# Nanobody contacts on a Rickettsia acetyltransferase

An exposed helix that mixes greasy and polar side chains is awkward to grip. A binder has to cover the hydrocarbon while replacing the hydrogen bonds that polar groups would otherwise make with water. Here a nanobody (VHH) faces that problem on an acetyltransferase family protein from Rickettsia, possibly a single domain of it.

Target sequence: MQPIFTFRVVNFTEKNLSILIADSIGNPTTEKISQVLESYKNTKLHLIGCFIEENLIGIIGIEVLSIQAIIRHISVLKTFRSQGIGKQLILYIISHFTLKKITAETDDSAVNFYRALGFNCEIFEGKYNQRYNCTLHLQ

Starting nanobody: QVQLAESGGGLVQPGGSLRLSCSASGGNFLFLIMGWYRQAPGKQRELVASISNLNGGTTNYADSVKGRFTISRDNVEKRVYLEMNNLKPEDTAVYYCNAKLQRTDYWGQGTQVTVSS

Folding the sequences together gives this model.
């Protein structure tokens, strides 16, 4: 039997939140983490957490623009990776928002995660490395 | 885009058991909420059971079948099952496999279950 996950909007005081934000951005600094958290006060942005026994173990941050969502941040605590939690976070978004598509920008390290979920990922040259624009069509 | 095929219906005596099966093709099975609905003559189609992939299989059951019916899914084979135990004449209906993505429903053709002496 798999552990029971719960999902809810993240309280900005949650333990592990700073670590999870840091894992989801490039070259994290204390100031960048604070700026990310501040941005989620915008009503178009939603920060959803995955919890086990009230402990935050993963996050997904999305920006909702009408019937589209852009994944801005996604991460899972290192010790809980490879247990399908990233997949569960995306399943939650699909179940709780009315969307025609979901997009994400990613790199070589994560592109296969999106492909396994059915995203179509197109390569482009980013500032520092090759990047991918990944799109999942729902309707 | 999603195609569903049911099997396992039939005639059974009260107190008996049946197992319904539904295979899904097309679409992305991972994101589908799978379910069974039933419709008796002269009645509205009603939810019997549903299952999503959240938390390894979050389920919901109609009150009238709780404790007697069990829904499950196999994500590798893209199948959903309904184990029906302690069947009653009131369970007689056409049972439909359902797949839901967002607001879109996909339906099978239905399989008859008849519970009668």
């Amino acid at each position: 039997m798999q552990p029971i996950f719960t999902f809810r909007v993240v309280n900005f005081t949650e333990k592990n939140l700073s670590i999870l934000i840091a894992d989801s951005i490039g070259n994290p600094t204390t100031e960048k983490i604070s700026q990310v958290l501040e941005s989620y006060k915008n009503t178009k942005l939603h920060l959803i957490g995955c919890f086990i026994e009230e402990n935050l173990i993963g996050i997904i941050g999305i920006e909702v623009l009408s019937i589209q969502a852009i994944i801005r941040h996604i991460s899972v605590l290192k010790t809980f990776r490879s247990q399908g939690i990233g997949k569960q976070l995306i399943l939650y978004i699909i179940s709780h928002f009315t969307l025609k598509k979901i997009t994400a920008e990613t790199d070589d390290s994560a592109v296969n995660f999106y492909r396994a979920l059915g995203f179509n990922c197109e390569i482009f040259e980013g500032k520092y490395n090759q990047r991918y624009n990944c799109t999942l069509h729902l309707q | 885009q999603v195609q569903l095929a049911e099997s396992g219906g039939g005639l059974v005596q009260p107190g008996g058991s049946l197992r319904l099966s539904c295979s899904a093709s097309g679409g992305n099975f991972l994101f589908l909420i799978m379910g069974w609905y039933r419709q008796a003559p002269g009645k509205q189609r009603e939810l019997v059971a549903s299952i999503s992939n959240l938390n390894g299989g979050t389920t919901n059951y109609a009150d009238s079948v709780k404790g007697r019916f069990t829904i499950s899914r196999d994500n590798v084979e893209k199948r959903v099952y309904l184990e029906m135990n302690n069947l009653k004449p009131e369970d007689t209906a056409v049972y439909y496999c359902n797949a839901k993505l967002q607001r879109t429903d996909y339906w099978g053709q239905g399989t008859q279950v008849t519970v009668s002496s």

All structures and effects come from computational prediction, and none has been confirmed by experiment. Residues are numbered sequentially along each chain, without an antibody numbering scheme. Every mutation is in the binder, and each candidate is built from and compared with the reference, the best design so far.

## Side chains across the CDR loops

The first candidate combines p.Phe31Ser in CDR1 with p.Leu54Val in CDR2. The starting nanobody has no reliable placement on the target, so neither old residue has known partners. According to the structural model, the pair decreases binding. The candidate also lacks a dependable pose, leaving no contacts to explain the loss.

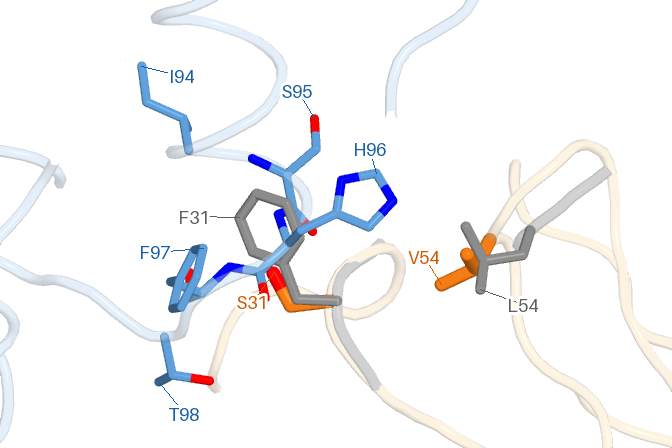
Mutations p.Phe31Ser and p.Leu54Val near target Ile94, Ser95 and Phe97, with the old binder overlaid on the new pose, old side chains in gray, new ones in orange and target residues in blue. Dashes in these pictures mark polar contacts in a single prediction; the text goes by what most predictions agree on, which may be fewer bonds.

Next, p.Leu54Thr accompanies p.Gln102Met in CDR3, again at positions without established contacts. Against the target, these make for a worse predicted binder. The pose stays uncertain, and the two effects cannot be separated.

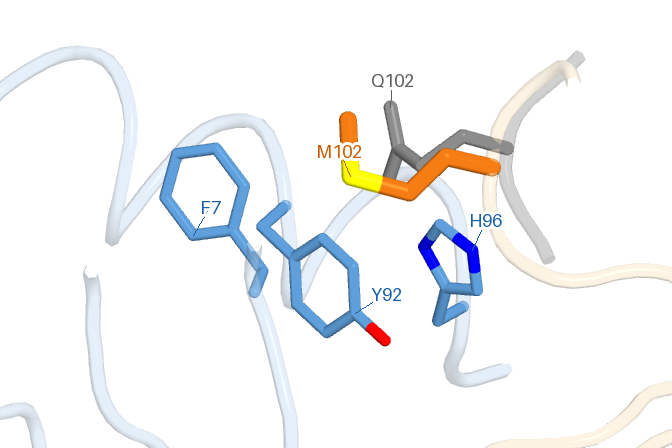
Mutation p.Gln102Met near target Phe7, Tyr92 and His96, with the old binder overlaid on the new pose.

On its own, p.Asn53Ser shortens a polar CDR2 side chain whose partners are unknown. For this variant, the computed strength of binding stays about the same. No clear pose emerges, and the starting design remains the reference.

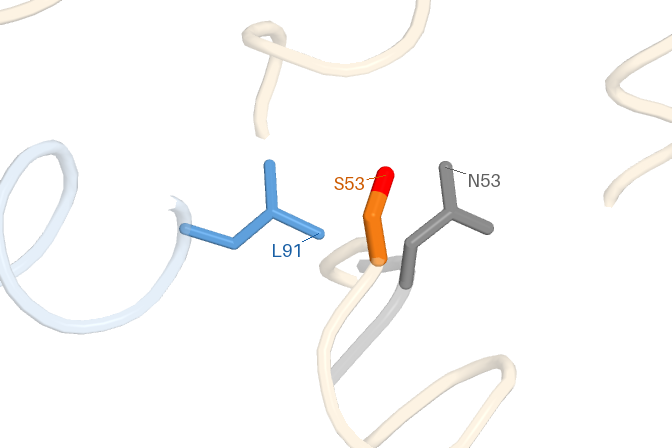
Mutation p.Asn53Ser beside target Leu91.

Another candidate pairs p.Phe31Met with p.Asn53Lys, replacing an aromatic ring and an amide that have no assigned contacts. With both in place, the binder is expected to hold the target more loosely. The model cannot position it well enough to suggest why.

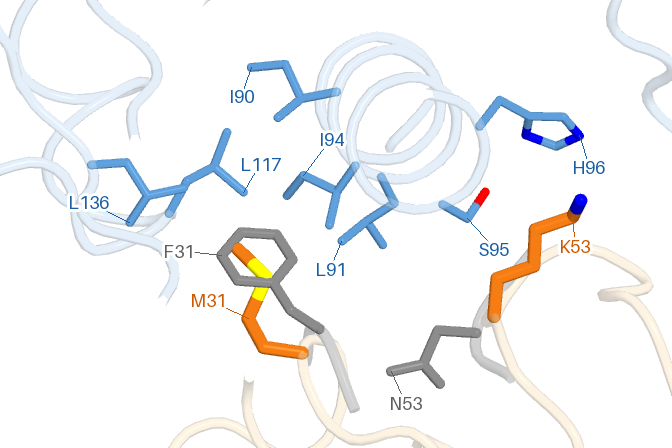
Mutations p.Phe31Met and p.Asn53Lys near target Leu91, Ile94, Ser95 and Leu117.

The combination of p.Leu54Phe and p.Gln102Arg adds bulk and positive charge to the same unplaced loops. If it is applied, predicted binding goes down. The placement is still unresolved, so the cause is unknown.

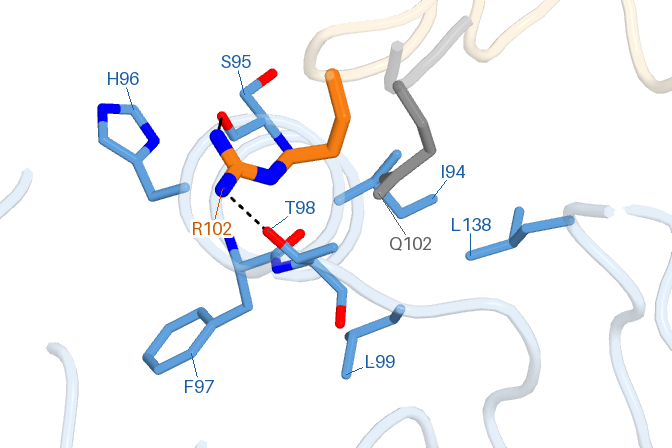
Mutation p.Gln102Arg near target Ile94, Phe97, Thr98 and Leu138.

One candidate alters all three loops through p.Phe29Leu, p.Gly56Phe and p.Gln102Gly, none of the old residues having defined partners. In the model, this set increases binding, and it becomes the reference.

A credible pose now appears. Binder Phe56 lies against target Phe5, Gly84, Ile85 and Gln88, and makes a backbone hydrogen bond with Gln88. Binder Gly102 only grazes target Ile94, while Leu29 has no persistent contact. The new ring plausibly covers a hydrophobic patch that glycine could not, but the gain belongs to the three mutations together.

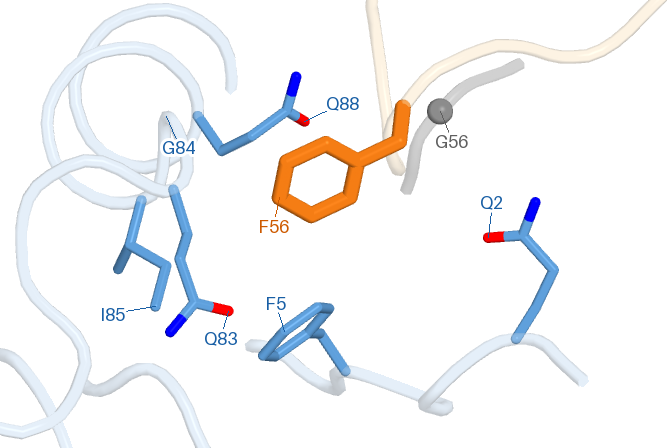
Mutation p.Gly56Phe among target Gln2, Phe5, Gly84, Ile85 and Gln88.

## The helix face at Gln88 and Leu91

Mutation p.Leu54Asn replaces a leucine that rests on target Leu91 and Ser95. It makes for a much worse predicted binder. The complex no longer has a trustworthy pose. Asparagine is close to leucine in size, so polarity is the likely problem: an amide gives up water at a cost that target Leu91 cannot repay.

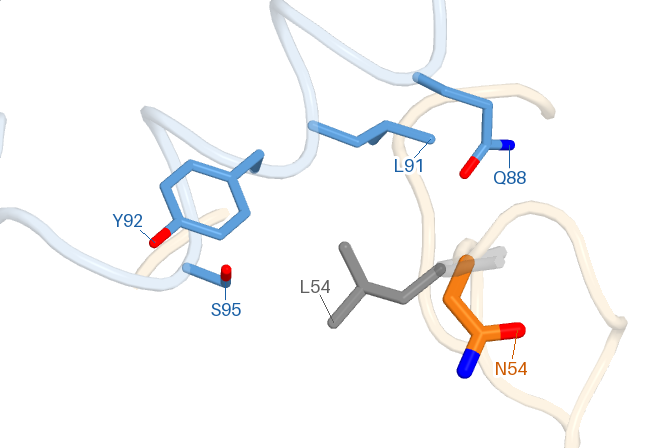
Mutation p.Leu54Asn near target Gln88, Leu91, Tyr92 and Ser95, overlaid on the reference pose.

Three asparagines change together in p.Asn28Thr, p.Asn53Met and p.Asn55Pro. In the reference, binder Asn28 lies on target Leu136 and hydrogen-bonds to the His137 backbone. Binder Asn53 and Asn55 each make a backbone hydrogen bond with target Gln88, and Asn53 also touches Leu91. For this variant, the modelled strength of binding shrinks sharply, and the pose becomes unreliable. Proline lacks a backbone NH and restricts loop shape, so it may disrupt the bonding to Gln88, though the other mutations could also contribute.

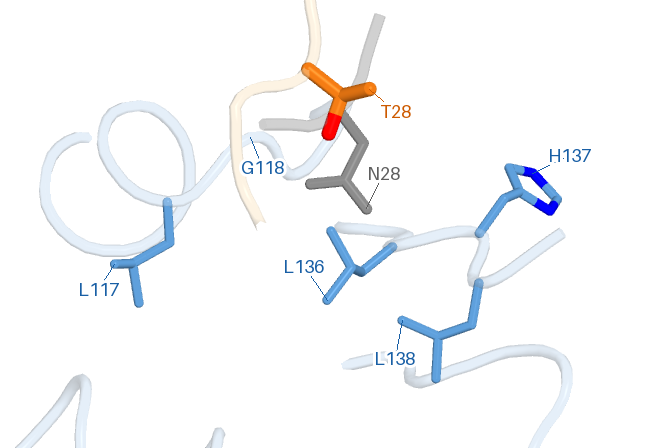
Mutation p.Asn28Thr near target Leu117, Leu136 and His137, overlaid on the reference pose.

Mutation p.Asn53Ser returns alone, now at a residue that bonds to target Gln88 and touches Leu91. With serine there, the binder is predicted to bind more loosely. Ser53 keeps the backbone bond but loses the Leu91 contact. Binder Leu54 shifts from target Ser95 to Tyr92, Phe56 loses its bond to target Gln88, and Arg103 loses one to target Thr98. The shorter side chain seems to let the binder settle less favorably in this background, and the mutation is not kept.

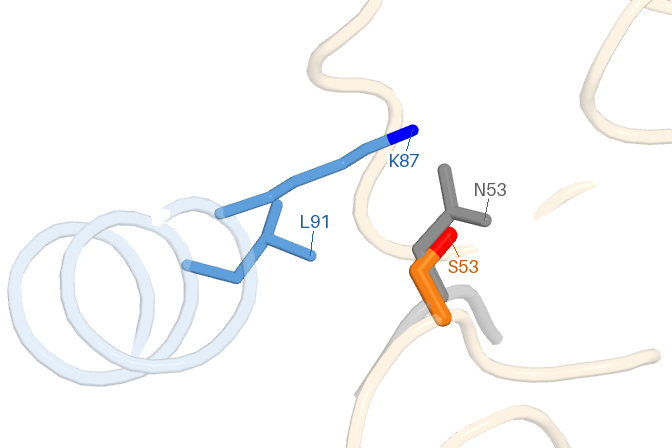
Mutation p.Asn53Ser near target Lys87 and Leu91.

## The strand at Leu136 and His137

In CDR1, p.Asn28Ser trims the residue that rests on target Leu136 and bonds to the His137 backbone. If it is applied, computed binding goes up, and this candidate becomes the reference.

Ser28 merely brushes target Leu117, Leu136 and His137, so the benefit probably arises elsewhere. Binder Leu30 gains packing on target Ile94, and framework Glu77 forms a salt bridge with target Lys87. Binder Arg103 trades its hydrogen bond to target Thr98 for one to the Ser95 backbone. Giving up a local contact may allow a better overall fit.

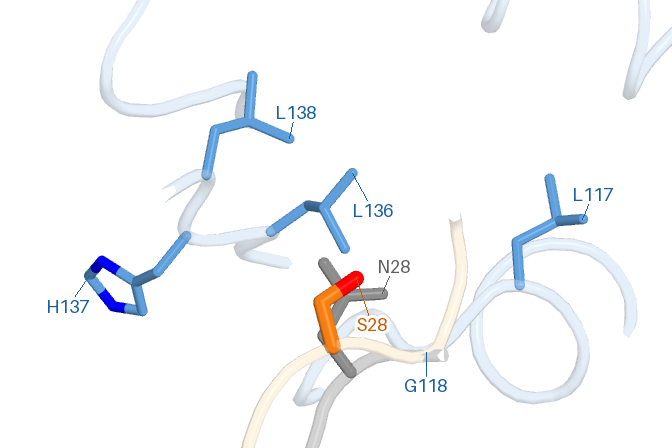
Mutation p.Asn28Ser near target Leu117, Leu136 and His137.

## The helix and the loop at Phe97

The next candidate joins p.Leu54Asn to p.Arg103His. Binder Leu54 covers target Leu91 and Ser95, while Arg103 bonds to the target's Ser95 backbone and leans on Thr98. According to the model, the pair greatly decreases binding, and no firm pose survives. Asn54 has already had this effect alone, so the result says little about histidine.

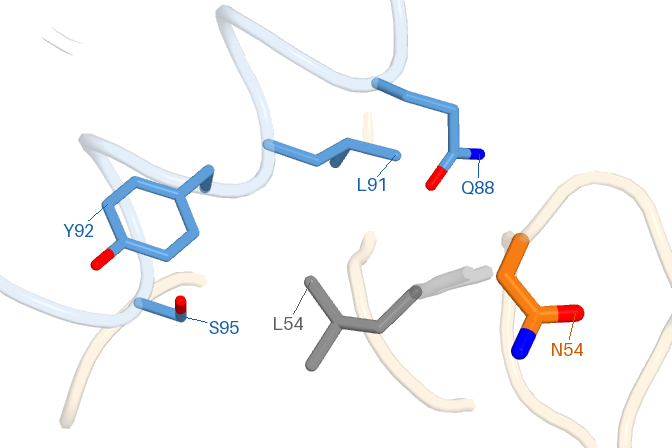
Mutation p.Leu54Asn against target Gln88, Leu91, Tyr92 and Ser95, overlaid on the reference pose.

A related candidate carries p.Asn53Ser, p.Leu54Asn and p.Arg103His. Along with the Leu54 and Arg103 contacts just described, it involves the backbone bond between binder Asn53 and target Gln88. The three make for a far worse predicted binder, again without a settled pose. A polar residue at position 54 remains the likeliest cause.

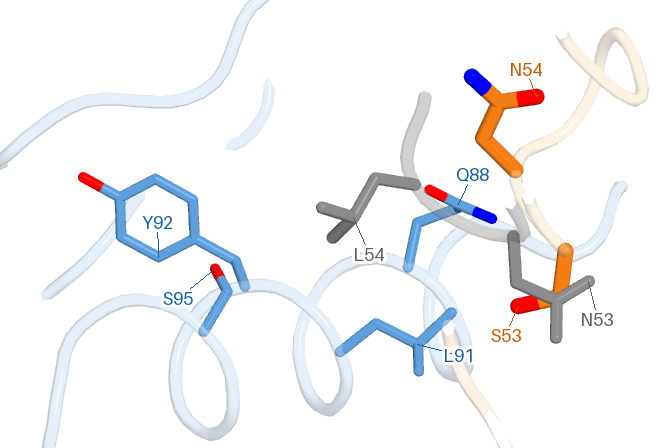
Mutations p.Leu54Asn and p.Asn53Ser near target Gln88, Leu91 and Ser95, overlaid on the reference pose.

Another candidate takes just p.Asn53Ser and p.Arg103His, replacing the asparagine bonded to target Gln88 and the arginine at target Ser95 and Thr98. For this variant, the predicted strength of binding grows, and it becomes the reference.

Binder Ser53 keeps the Gln88 bond and packs against target Leu91. His103 hydrogen-bonds to the backbone of target Ile94 and Phe97, although binder Leu30 loses contact with target Lys87. The compact imidazole may suit the backbone groups exposed at the helix end. Still, histidine is never tested alone, and serine's effect may depend on its surroundings. This candidate differs from the preceding one only by keeping Leu54, which ties that large predicted loss to Asn54.

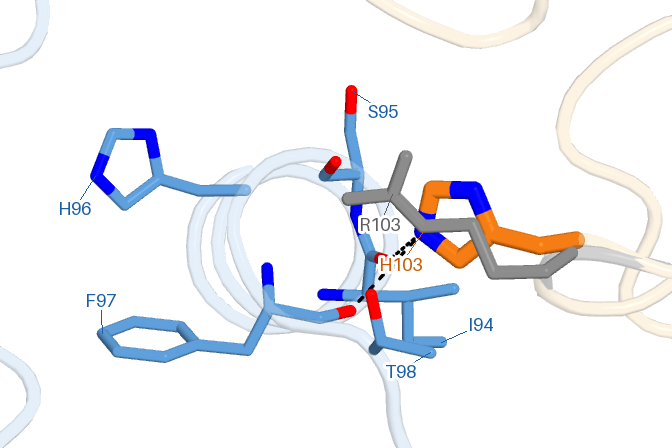
Mutation p.Arg103His near target Ile94, Ser95, Phe97 and Thr98.

## The central patch and its flanks

Mutations p.Leu54Trp and p.Tyr106Gln change the leucine on target Leu91 and Ser95 and a CDR3 tyrosine that just reaches target Gln139. With both adopted, the binder is expected to bind much more loosely. Its placement becomes uncertain. Tryptophan may be too bulky for the leucine's position, though a contribution from losing the tyrosine cannot be excluded.

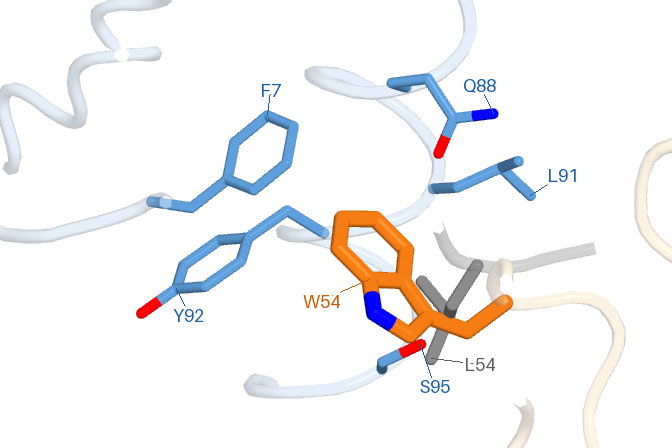
Mutation p.Leu54Trp near target Phe7, Leu91, Tyr92 and Ser95.

A further candidate combines p.Leu32Arg, p.Phe56His and p.Gly102Ile. Binder Leu32 sits on target Leu91, Ile94 and Ser95. Phe56 covers target Gln2, Phe5, Gly84 and Gln88 and keeps its backbone bond with Gln88, while Gly102 skims target Ile94 and Leu138. If all three are applied, modelled binding drops steeply, and the pose is no longer dependable. Charge on a greasy patch, a more polar ring and crowding at position 102 are all plausible causes that this candidate cannot distinguish.

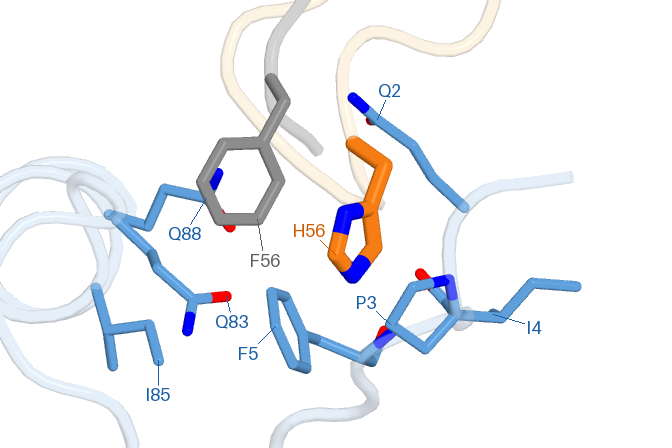
Mutation p.Phe56His near target Gln2, Phe5, Ile85 and Gln88.

## The whole interface

The best design carries p.Asn28Ser, p.Phe29Leu, p.Asn53Ser, p.Gly56Phe, p.Gln102Gly and p.Arg103His. It is predicted to bind far better than the starting nanobody, with a confidently modelled interface.

Best design: QVQLAESGGGLVQPGGSLRLSCSASGGSLLFLIMGWYRQAPGKQRELVASISSLNFGTTNYADSVKGRFTISRDNVEKRVYLEMNNLKPEDTAVYYCNAKLGHTDYWGQGTQVTVSS

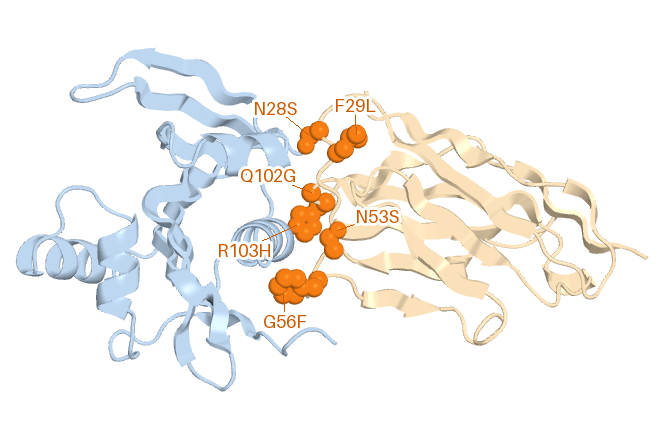
The whole complex, with the target in pale blue, the binder in pale orange and side chains that differ from the start as orange spheres.

## What the target wants

The predictions favor hydrophobic cover over target Leu91, Ile94 and Ser95, supplied by binder Leu30, Leu32 and Leu54. The evidence is strongest at position 54, where no candidate with a replacement matches its leucine-bearing reference. On the flanks, binder Phe56 puts an aromatic ring against target Phe5 and Gly84, and Leu101 meets target Leu138.

Polar contacts border this patch. Binder positions 53, 55 and 56 make backbone hydrogen bonds with target Gln88, and binder Glu77 offers a negative charge to target Lys87. Binder His103 bonds to the target backbone at Ile94 and Phe97. The models favor a small serine at position 28, while Ser53 helps only as part of a pair with His103, and Gly102 is supported only within its group of three mutations.

The clearest thing to avoid is a polar amide at binder position 54. With less certainty, because each comes with other mutations, the predictions also disfavor tryptophan at 54, proline at 55, arginine at 32, histidine at 56 and a bulky side chain at 102.